The target is a 4Fe-4S ferredoxin from Eubacteriales: MLLLRGTTLTARRKAGGKSTVYVAAKVTKEKCSGCKLCIFTCPDPNVIKFVKANKKVEVDETRCKGCGLCAAVCPKGALAVSSL

The starting binder is a nanobody, numbered sequentially along its chain: QVQLVESGGGLVQTGGSLRLSCAASGRTDYIDMMGWFRQAPGKEREFVSSIEIESGRIFYANSVKGRFTISRDNAKNTVYLQMNSLKAEDTAVYYCAALYYTYDDYDYDDFEIYWGQGTQVTVSS

In silico complex, binder last:
């Protein structure tokens, strides 16, 4: 199973009406409370991980497809997809 | 291994109420969180509400705050969603879901999501 979609920022030029500058979600760790709602809502497995050391989430940008569901559900505004 | 069974869906008029139930069975001691998602035709499945099993902390999507209440019966591994002031846009298949601890790594906790079969809620005027 070889899925490398997370490695592309959308093909750049497209500009096709979405935020094409950046496709993967990013976490602002200072805002993250570790509630795991983003993991619960993410449609793809193993994209968002819970880090034991600091009890916060991280996004595997190579696997994230930029759908924005995690940003929509986060109560602390800790996740954003570019140009949100 | 967890099995989730929803019940309580149905047809109701705008402004009405329904109460959904979800019973969990199997290895329920590894469930971190239980909750509800919904999916209307042609739309992506969306988060509705959840409750953390250990802490009891509750979350709601903005679209349902003040109208829906999630609760849990500790003795029965059952969660409920009381839906009041229903609107046409609440029409969807409602899915119970459980966030379940699985095998973990040195640095990460891993989770799986278990889903119920869904129960239809239809709000008509």

All structures and outcomes here are computed predictions, and none has been measured.

## Trial 1: position 59

In the binder's CDR2, Phe59 rests against target Cys35 and Leu37. Is changing phenylalanine 59 to valine likely to make the binder stickier?

No, it is predicted to be less sticky. Valine keeps only the Leu37 contact, although binder Arg57 now meets Cys35. The shorter side chain probably covers too little of this nonpolar patch. The starting design remains the current lead.

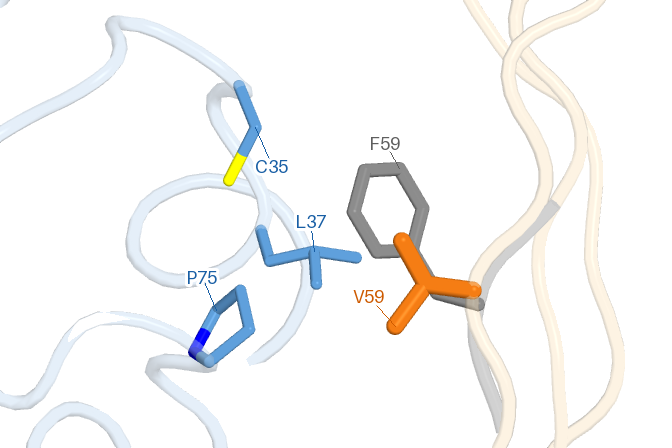
Phenylalanine 59 to valine near target Cys35, Leu37 and Pro75, with the old side chain gray, the new one orange and target residues blue. Only one of the repeated predictions is pictured each time, with dashes for its possible hydrogen bonds; the text follows the consensus of the predictions, so the two can differ.

## Trial 2: positions 107 and 113

In CDR3, Asp107 makes a backbone-to-backbone hydrogen bond with target Lys52, and Ile113 touches target Phe40. Is predicted binding up, down or flat after aspartate 107 to tyrosine and isoleucine 113 to lysine?

Up, and both replacements enter the current lead. Tyr107 preserves the backbone bond. Lys113 still touches Phe40 and adds hydrogen bonds to the backbone of target Phe40 and Cys42, while binder Tyr108 gains one to target Glu58. These bonds plausibly help, though the two replacements cannot be credited separately.

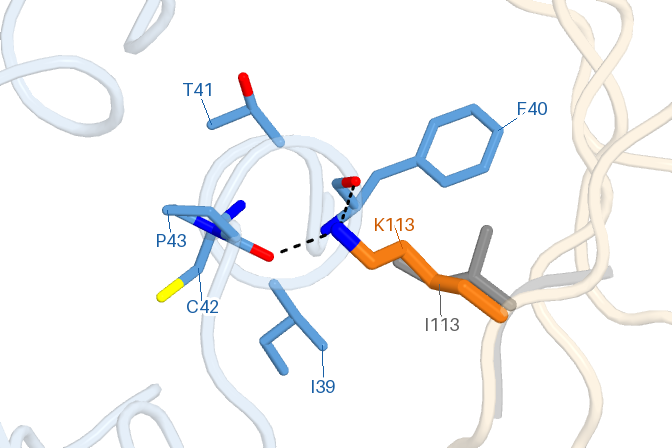
Isoleucine 113 to lysine beside target residues Ile39 through Pro43.

## Trial 3: positions 33 and 35

In CDR1, Met33 lies against target Lys36 and Phe40, and Gly35 grazes Phe40. Do methionine 33 to serine and glycine 35 to alanine undermine what the current lead does well?

Yes, predicted binding weakens. Both new residues touch Phe40, but position 33 loses Lys36. Binder Ser50 also leaves Phe40, and Lys113 loses its bond to that residue's backbone. New polar contacts elsewhere apparently fail to make up for this.

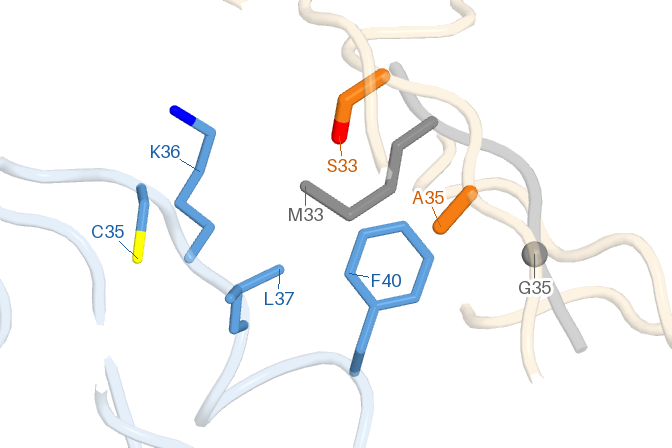
Methionine 33 to serine and glycine 35 to alanine, with target Cys35, Lys36, Leu37 and Phe40.

## Trial 4: positions 59 and 97

In the current lead, Phe59 covers target Cys35, Leu37 and Pro75, and Ala97 in CDR3 touches target Phe40. Would the binder bind better or worse after phenylalanine 59 to leucine and alanine 97 to serine?

Worse, the prediction says. Like valine, leucine reaches only Leu37, again suggesting that the broad ring matters. Ser97 keeps its contact, but a hydroxyl beside nonpolar Phe40 may carry its own cost.

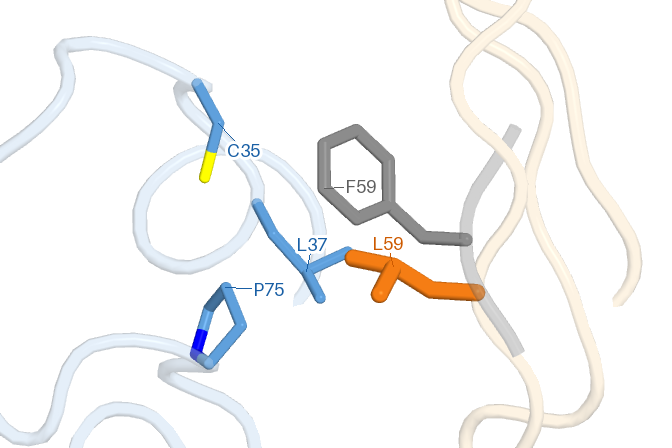
Phenylalanine 59 to leucine, with target Cys35, Leu37 and Pro75.

## Trial 5: positions 50 and 109

Ser50 in CDR2 touches target Phe40. Asp109 in CDR3 contacts target Phe50 and Lys52, pairing with the Phe50 backbone. Are serine 50 to histidine and aspartate 109 to asparagine likely to make the binder stickier?

No, likely far less sticky. Asn109 keeps the backbone bond but packs only against Lys52. His50 adds target Leu37, while binder Phe59 loses Leu37 and Pro75, and binder Phe37 loses target Thr41. Histidine may be crowding its neighbors, though the lost charge at 109 could also matter.

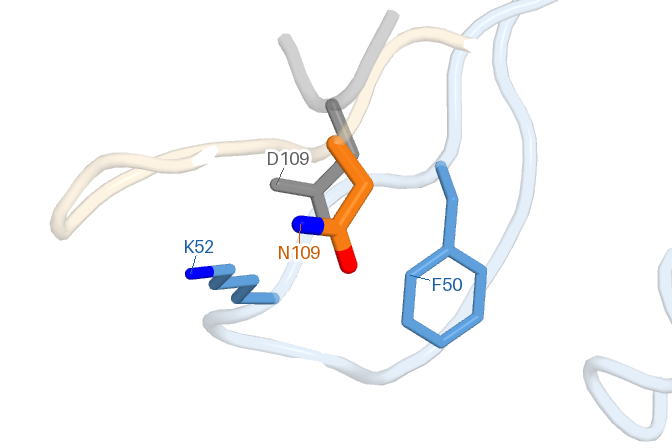
Aspartate 109 to asparagine near target Phe50 and Lys52, with the old binder overlaid on the new pose.

## Trial 6: positions 50 and 110

Ser50 sits against target Phe40, and Asp110 in CDR3 forms a salt bridge with target Lys49. Is predicted binding up, down or flat after serine 50 to threonine and aspartate 110 to arginine?

Down. Arg110 puts a positive charge near Lys49, so repulsion is a plausible cause. Thr50 adds a contact with target Leu37, but binder Met33 loses target Lys36, so crowding may contribute too.

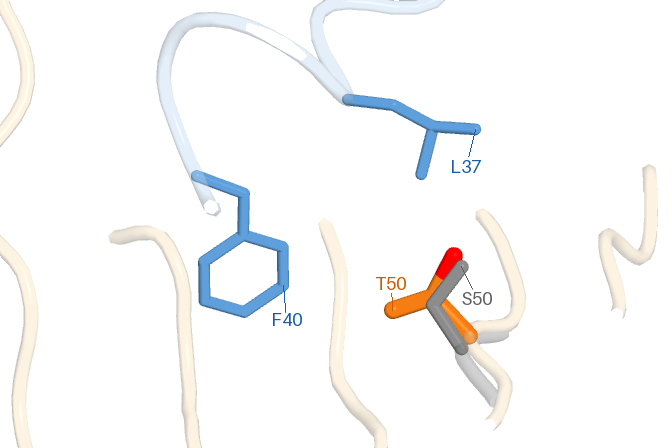
Serine 50 to threonine, with target Leu37 and Phe40.

## Trial 7: position 33

Met33 contacts target Lys36 and Phe40. Does changing methionine 33 to lysine undermine the current lead's hold on the target?

No, it is predicted to keep pace, and the current lead stays as it is. Lys33 retains Phe40 and hydrogen-bonds to the backbone of target Cys35, but its charge sits close to that of Lys36. The two effects may cancel.

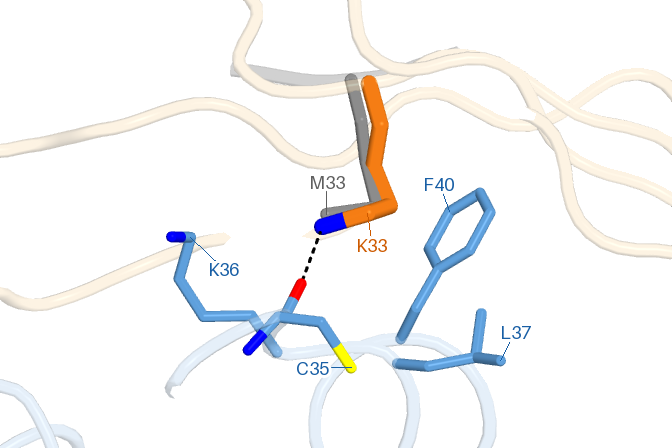
Methionine 33 to lysine, with target Cys35, Lys36, Leu37 and Phe40.

## Trial 8: positions 50 and 98

Ser50 touches target Phe40, which Ala98 in CDR3 only brushes. Would binding be better or worse after serine 50 to phenylalanine and alanine 98 to glycine?

Far worse, as modelled. The new ring meets target Leu37 and Phe40, and Gly98 remains peripheral. These contacts do not explain the drop. Every enlargement at 50 so far accompanies a decline, hinting at limited room, though glycine could also loosen the base of CDR3.

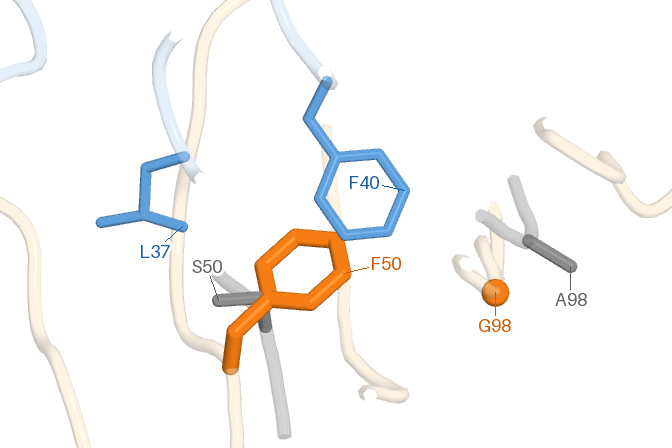
Serine 50 to phenylalanine and alanine 98 to glycine, with target Leu37 and Phe40.

## Trial 9: positions 99 and 107

In CDR3, Leu99 nestles against target Ile39 and Phe40, and Tyr107 pairs with the backbone of target Lys52. Are leucine 99 to glutamine and tyrosine 107 to glutamine likely to make the binder stickier?

No, likely less sticky. Gln99 bonds to the Phe40 backbone but gives up Ile39. Gln107 keeps the backbone pairing, while neighboring Tyr108 loses its bond to target Glu58. A polar amide probably suits this greasy spot less than leucine does, but either replacement could be responsible.

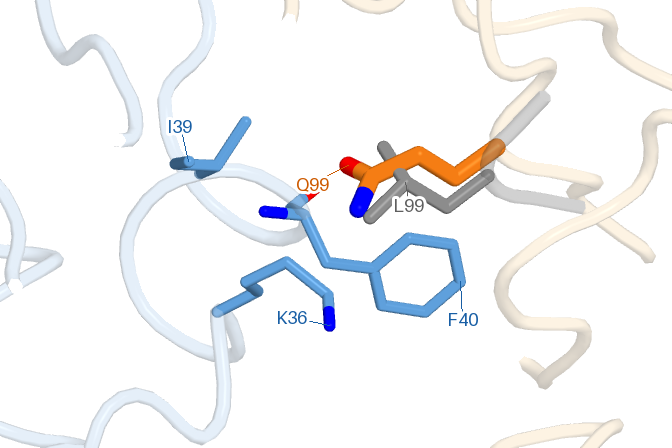
Leucine 99 to glutamine, with target Lys36, Ile39 and Phe40.

## Trial 10: position 57

Arg57 in CDR2 skims target Gly34 and Cys35. Is predicted binding up, down or flat after arginine 57 to glutamine?

Flat, and the current lead is unchanged. Gln57 makes no lasting contact, while binder Glu52 gains a salt bridge with target Lys36. This edge position seems to contribute little.

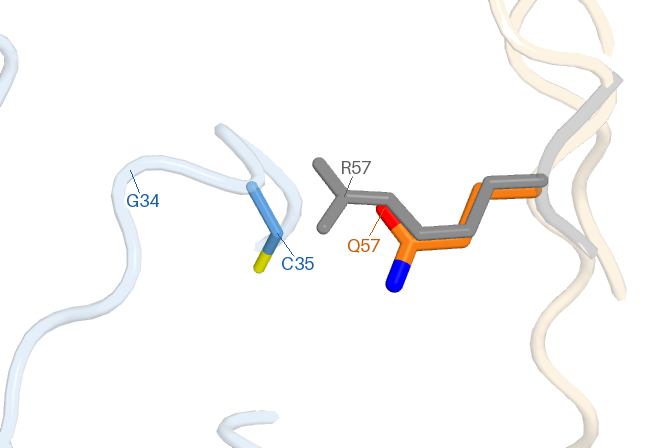
Arginine 57 to glutamine, with target Gly34 and Cys35.

## Trial 11: position 113

Lys113 lies against target Phe40 and bonds to the backbone of target Phe40 and Cys42. Does changing lysine 113 to leucine undermine what the current lead does well?

Yes, predicted binding falls. Leucine keeps the packing, but its side chain cannot donate hydrogen bonds. This lone replacement suggests that lysine's amino group is valuable here, and that it contributes to the gain in trial 2.

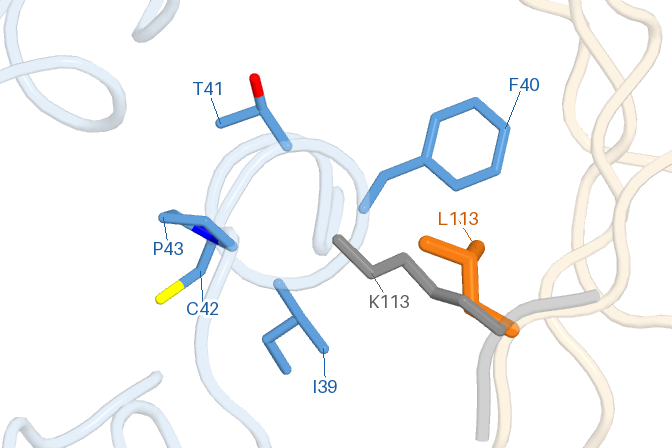
Lysine 113 to leucine beside target residues Ile39 through Pro43.

## Trial 12: positions 35 and 106

Gly35 grazes target Phe40, and Tyr106 in CDR3 grazes target Lys52. Would the binder bind better or worse after glycine 35 to leucine and tyrosine 106 to phenylalanine?

Far worse, by prediction. Phe106 stays marginal. Leu35 presses on Phe40, as does binder Trp115, but binder Met33 and Ser50 lose it, and binder Phe37 loses target Thr41. The added bulk probably displaces Phe40 from its seat.

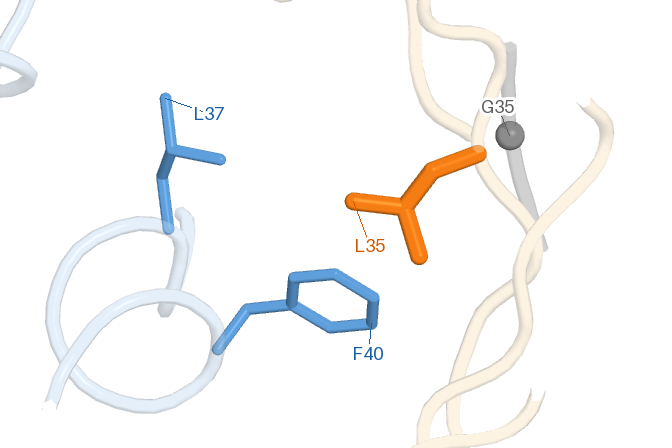
Glycine 35 to leucine near target Leu37 and Phe40, with the old binder overlaid on the new pose.

## Trial 13: positions 108 and 110

Tyr108 lies across target Lys49 and Val51 and bonds to target Glu58, while Asp110 forms a salt bridge with Lys49. Are tyrosine 108 to glutamine and aspartate 110 to tryptophan likely to make the binder stickier?

No, likely less sticky. Trp110 spreads over target Asn46 through Lys49, but Gln108 loses all of tyrosine's contacts, and binder Asp105 loses its bond to target Lys52. Losing Tyr108 may outweigh anything tryptophan offers.

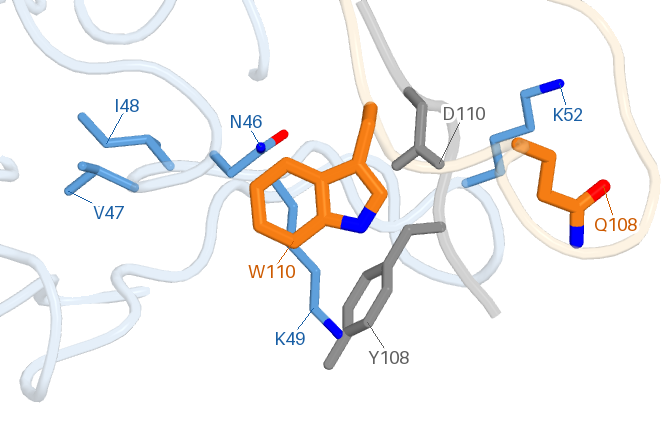
Tyrosine 108 to glutamine and aspartate 110 to tryptophan near target Asn46 through Lys49 and Lys52, with the old binder overlaid on the new pose.

## Trial 14: positions 35 and 103

Gly35 has only slight contact with target Phe40, as does Tyr103 in CDR3 with target Lys52. Is predicted binding up, down or flat after glycine 35 to tyrosine and tyrosine 103 to asparagine?

Down. Asn103 makes no stable contact. Tyr35 meets target Leu37 and Phe40 and bonds to the backbone of target Lys36. However, binder Met33, Phe37 and Phe47 lose target Phe40, Thr41 and Val73, respectively. Filling the space at 35 again seems to disturb the surrounding fit.

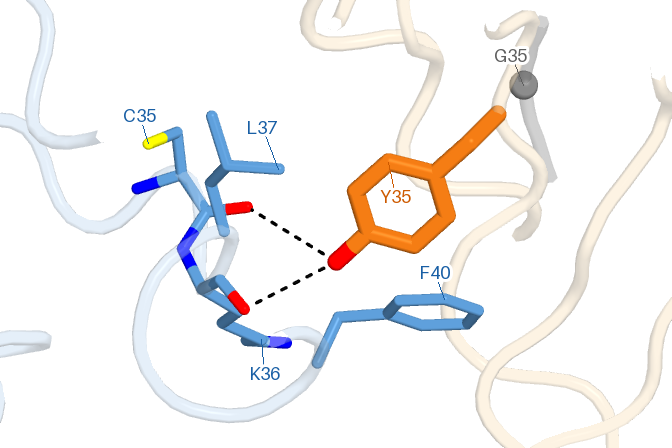
Glycine 35 to tyrosine near target Cys35, Lys36, Leu37 and Phe40, with the old binder overlaid on the new pose.

## Trial 15: position 110

Asp110 pairs its charge with target Lys49. Does changing aspartate 110 to tyrosine undermine the current lead's hold on the target?

No, it is predicted to build on it, and Tyr110 joins the current lead. The ring lies against Lys49 in place of the salt bridge. Surface salt bridges compete with water, so covering lysine's hydrocarbon stem may be worth more.

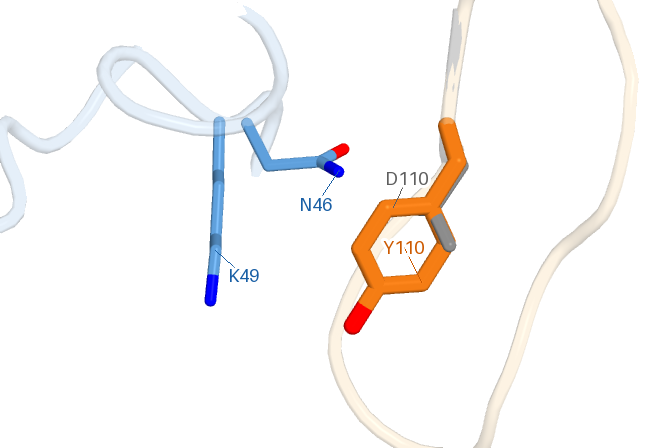
Aspartate 110 to tyrosine, with target Asn46 and Lys49.

## Trial 16: positions 33 and 100

Met33 touches target Lys36 and Phe40, while Tyr100 in CDR3 has no consistent target contact. Would binding be better or worse after methionine 33 to lysine and tyrosine 100 to arginine?

Better, as modelled, and both are kept. Lys33 bonds to the backbone of target Cys35 and touches target Leu37 and Phe40, now without the close approach to Lys36's charge. Arg100 makes no lasting contact. Since Lys33 alone is neutral in trial 7, the gain may depend on Arg100 or Tyr110 in a way the contacts do not reveal.

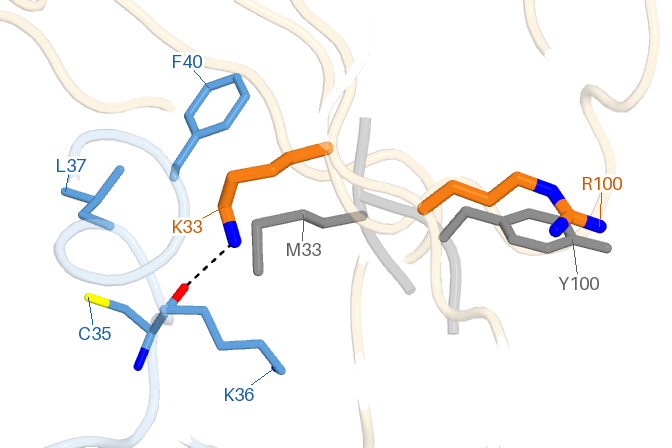
Methionine 33 to lysine and tyrosine 100 to arginine, with target Cys35, Lys36, Leu37 and Phe40.

## The resulting design

The best design carries Lys33, Arg100, Tyr107, Tyr110 and Lys113. It is predicted to bind far better than the start, with a confidently modelled interface.

Its sequence is: QVQLVESGGGLVQTGGSLRLSCAASGRTDYIDKMGWFRQAPGKEREFVSSIEIESGRIFYANSVKGRFTISRDNAKNTVYLQMNSLKAEDTAVYYCAALRYTYDDYYYDYFEKYWGQGTQVTVSS

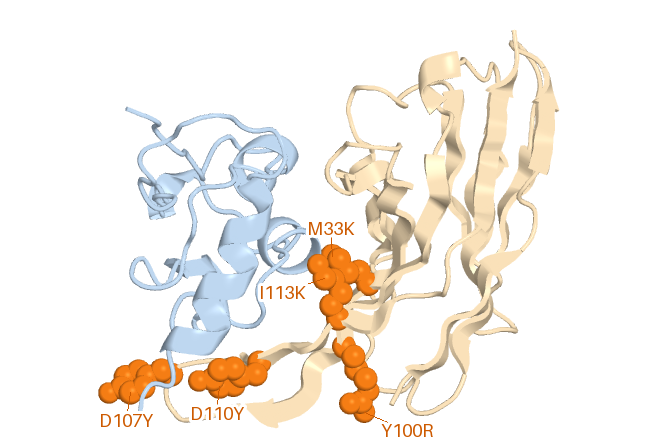
The whole final complex, with the target pale blue, the binder pale orange and the side chains that differ from the start as orange spheres.

## What the target wants

The predictions favor a snug seat for target Phe40, formed by binder Phe37, Phe47, Ser50, Ala97 and Leu99. Lysines at binder positions 33 and 113 suit its rim, touching the ring while bonding to the target backbone. Binder position 59 favors a broad aromatic over target Cys35, Leu37 and Pro75, and binder Asp32 supplies a countercharge for target Lys36.

Along the target's strand, the favored CDR3 pairs its backbone at 107 and 109 with target Lys52 and Phe50, and keeps Tyr108 against target Lys49, Val51 and Glu58. Tyrosine is preferred to aspartate at binder position 110, although its Lys49 contact is not a steady feature of the final model.

The predictions argue against a smaller aliphatic residue at binder position 59 or leucine at 113. More tentatively, because these come from paired replacements, they disfavor enlarging binder Gly35 or Ser50, making position 99 polar, removing Tyr108, or placing a positive charge beside target Lys49.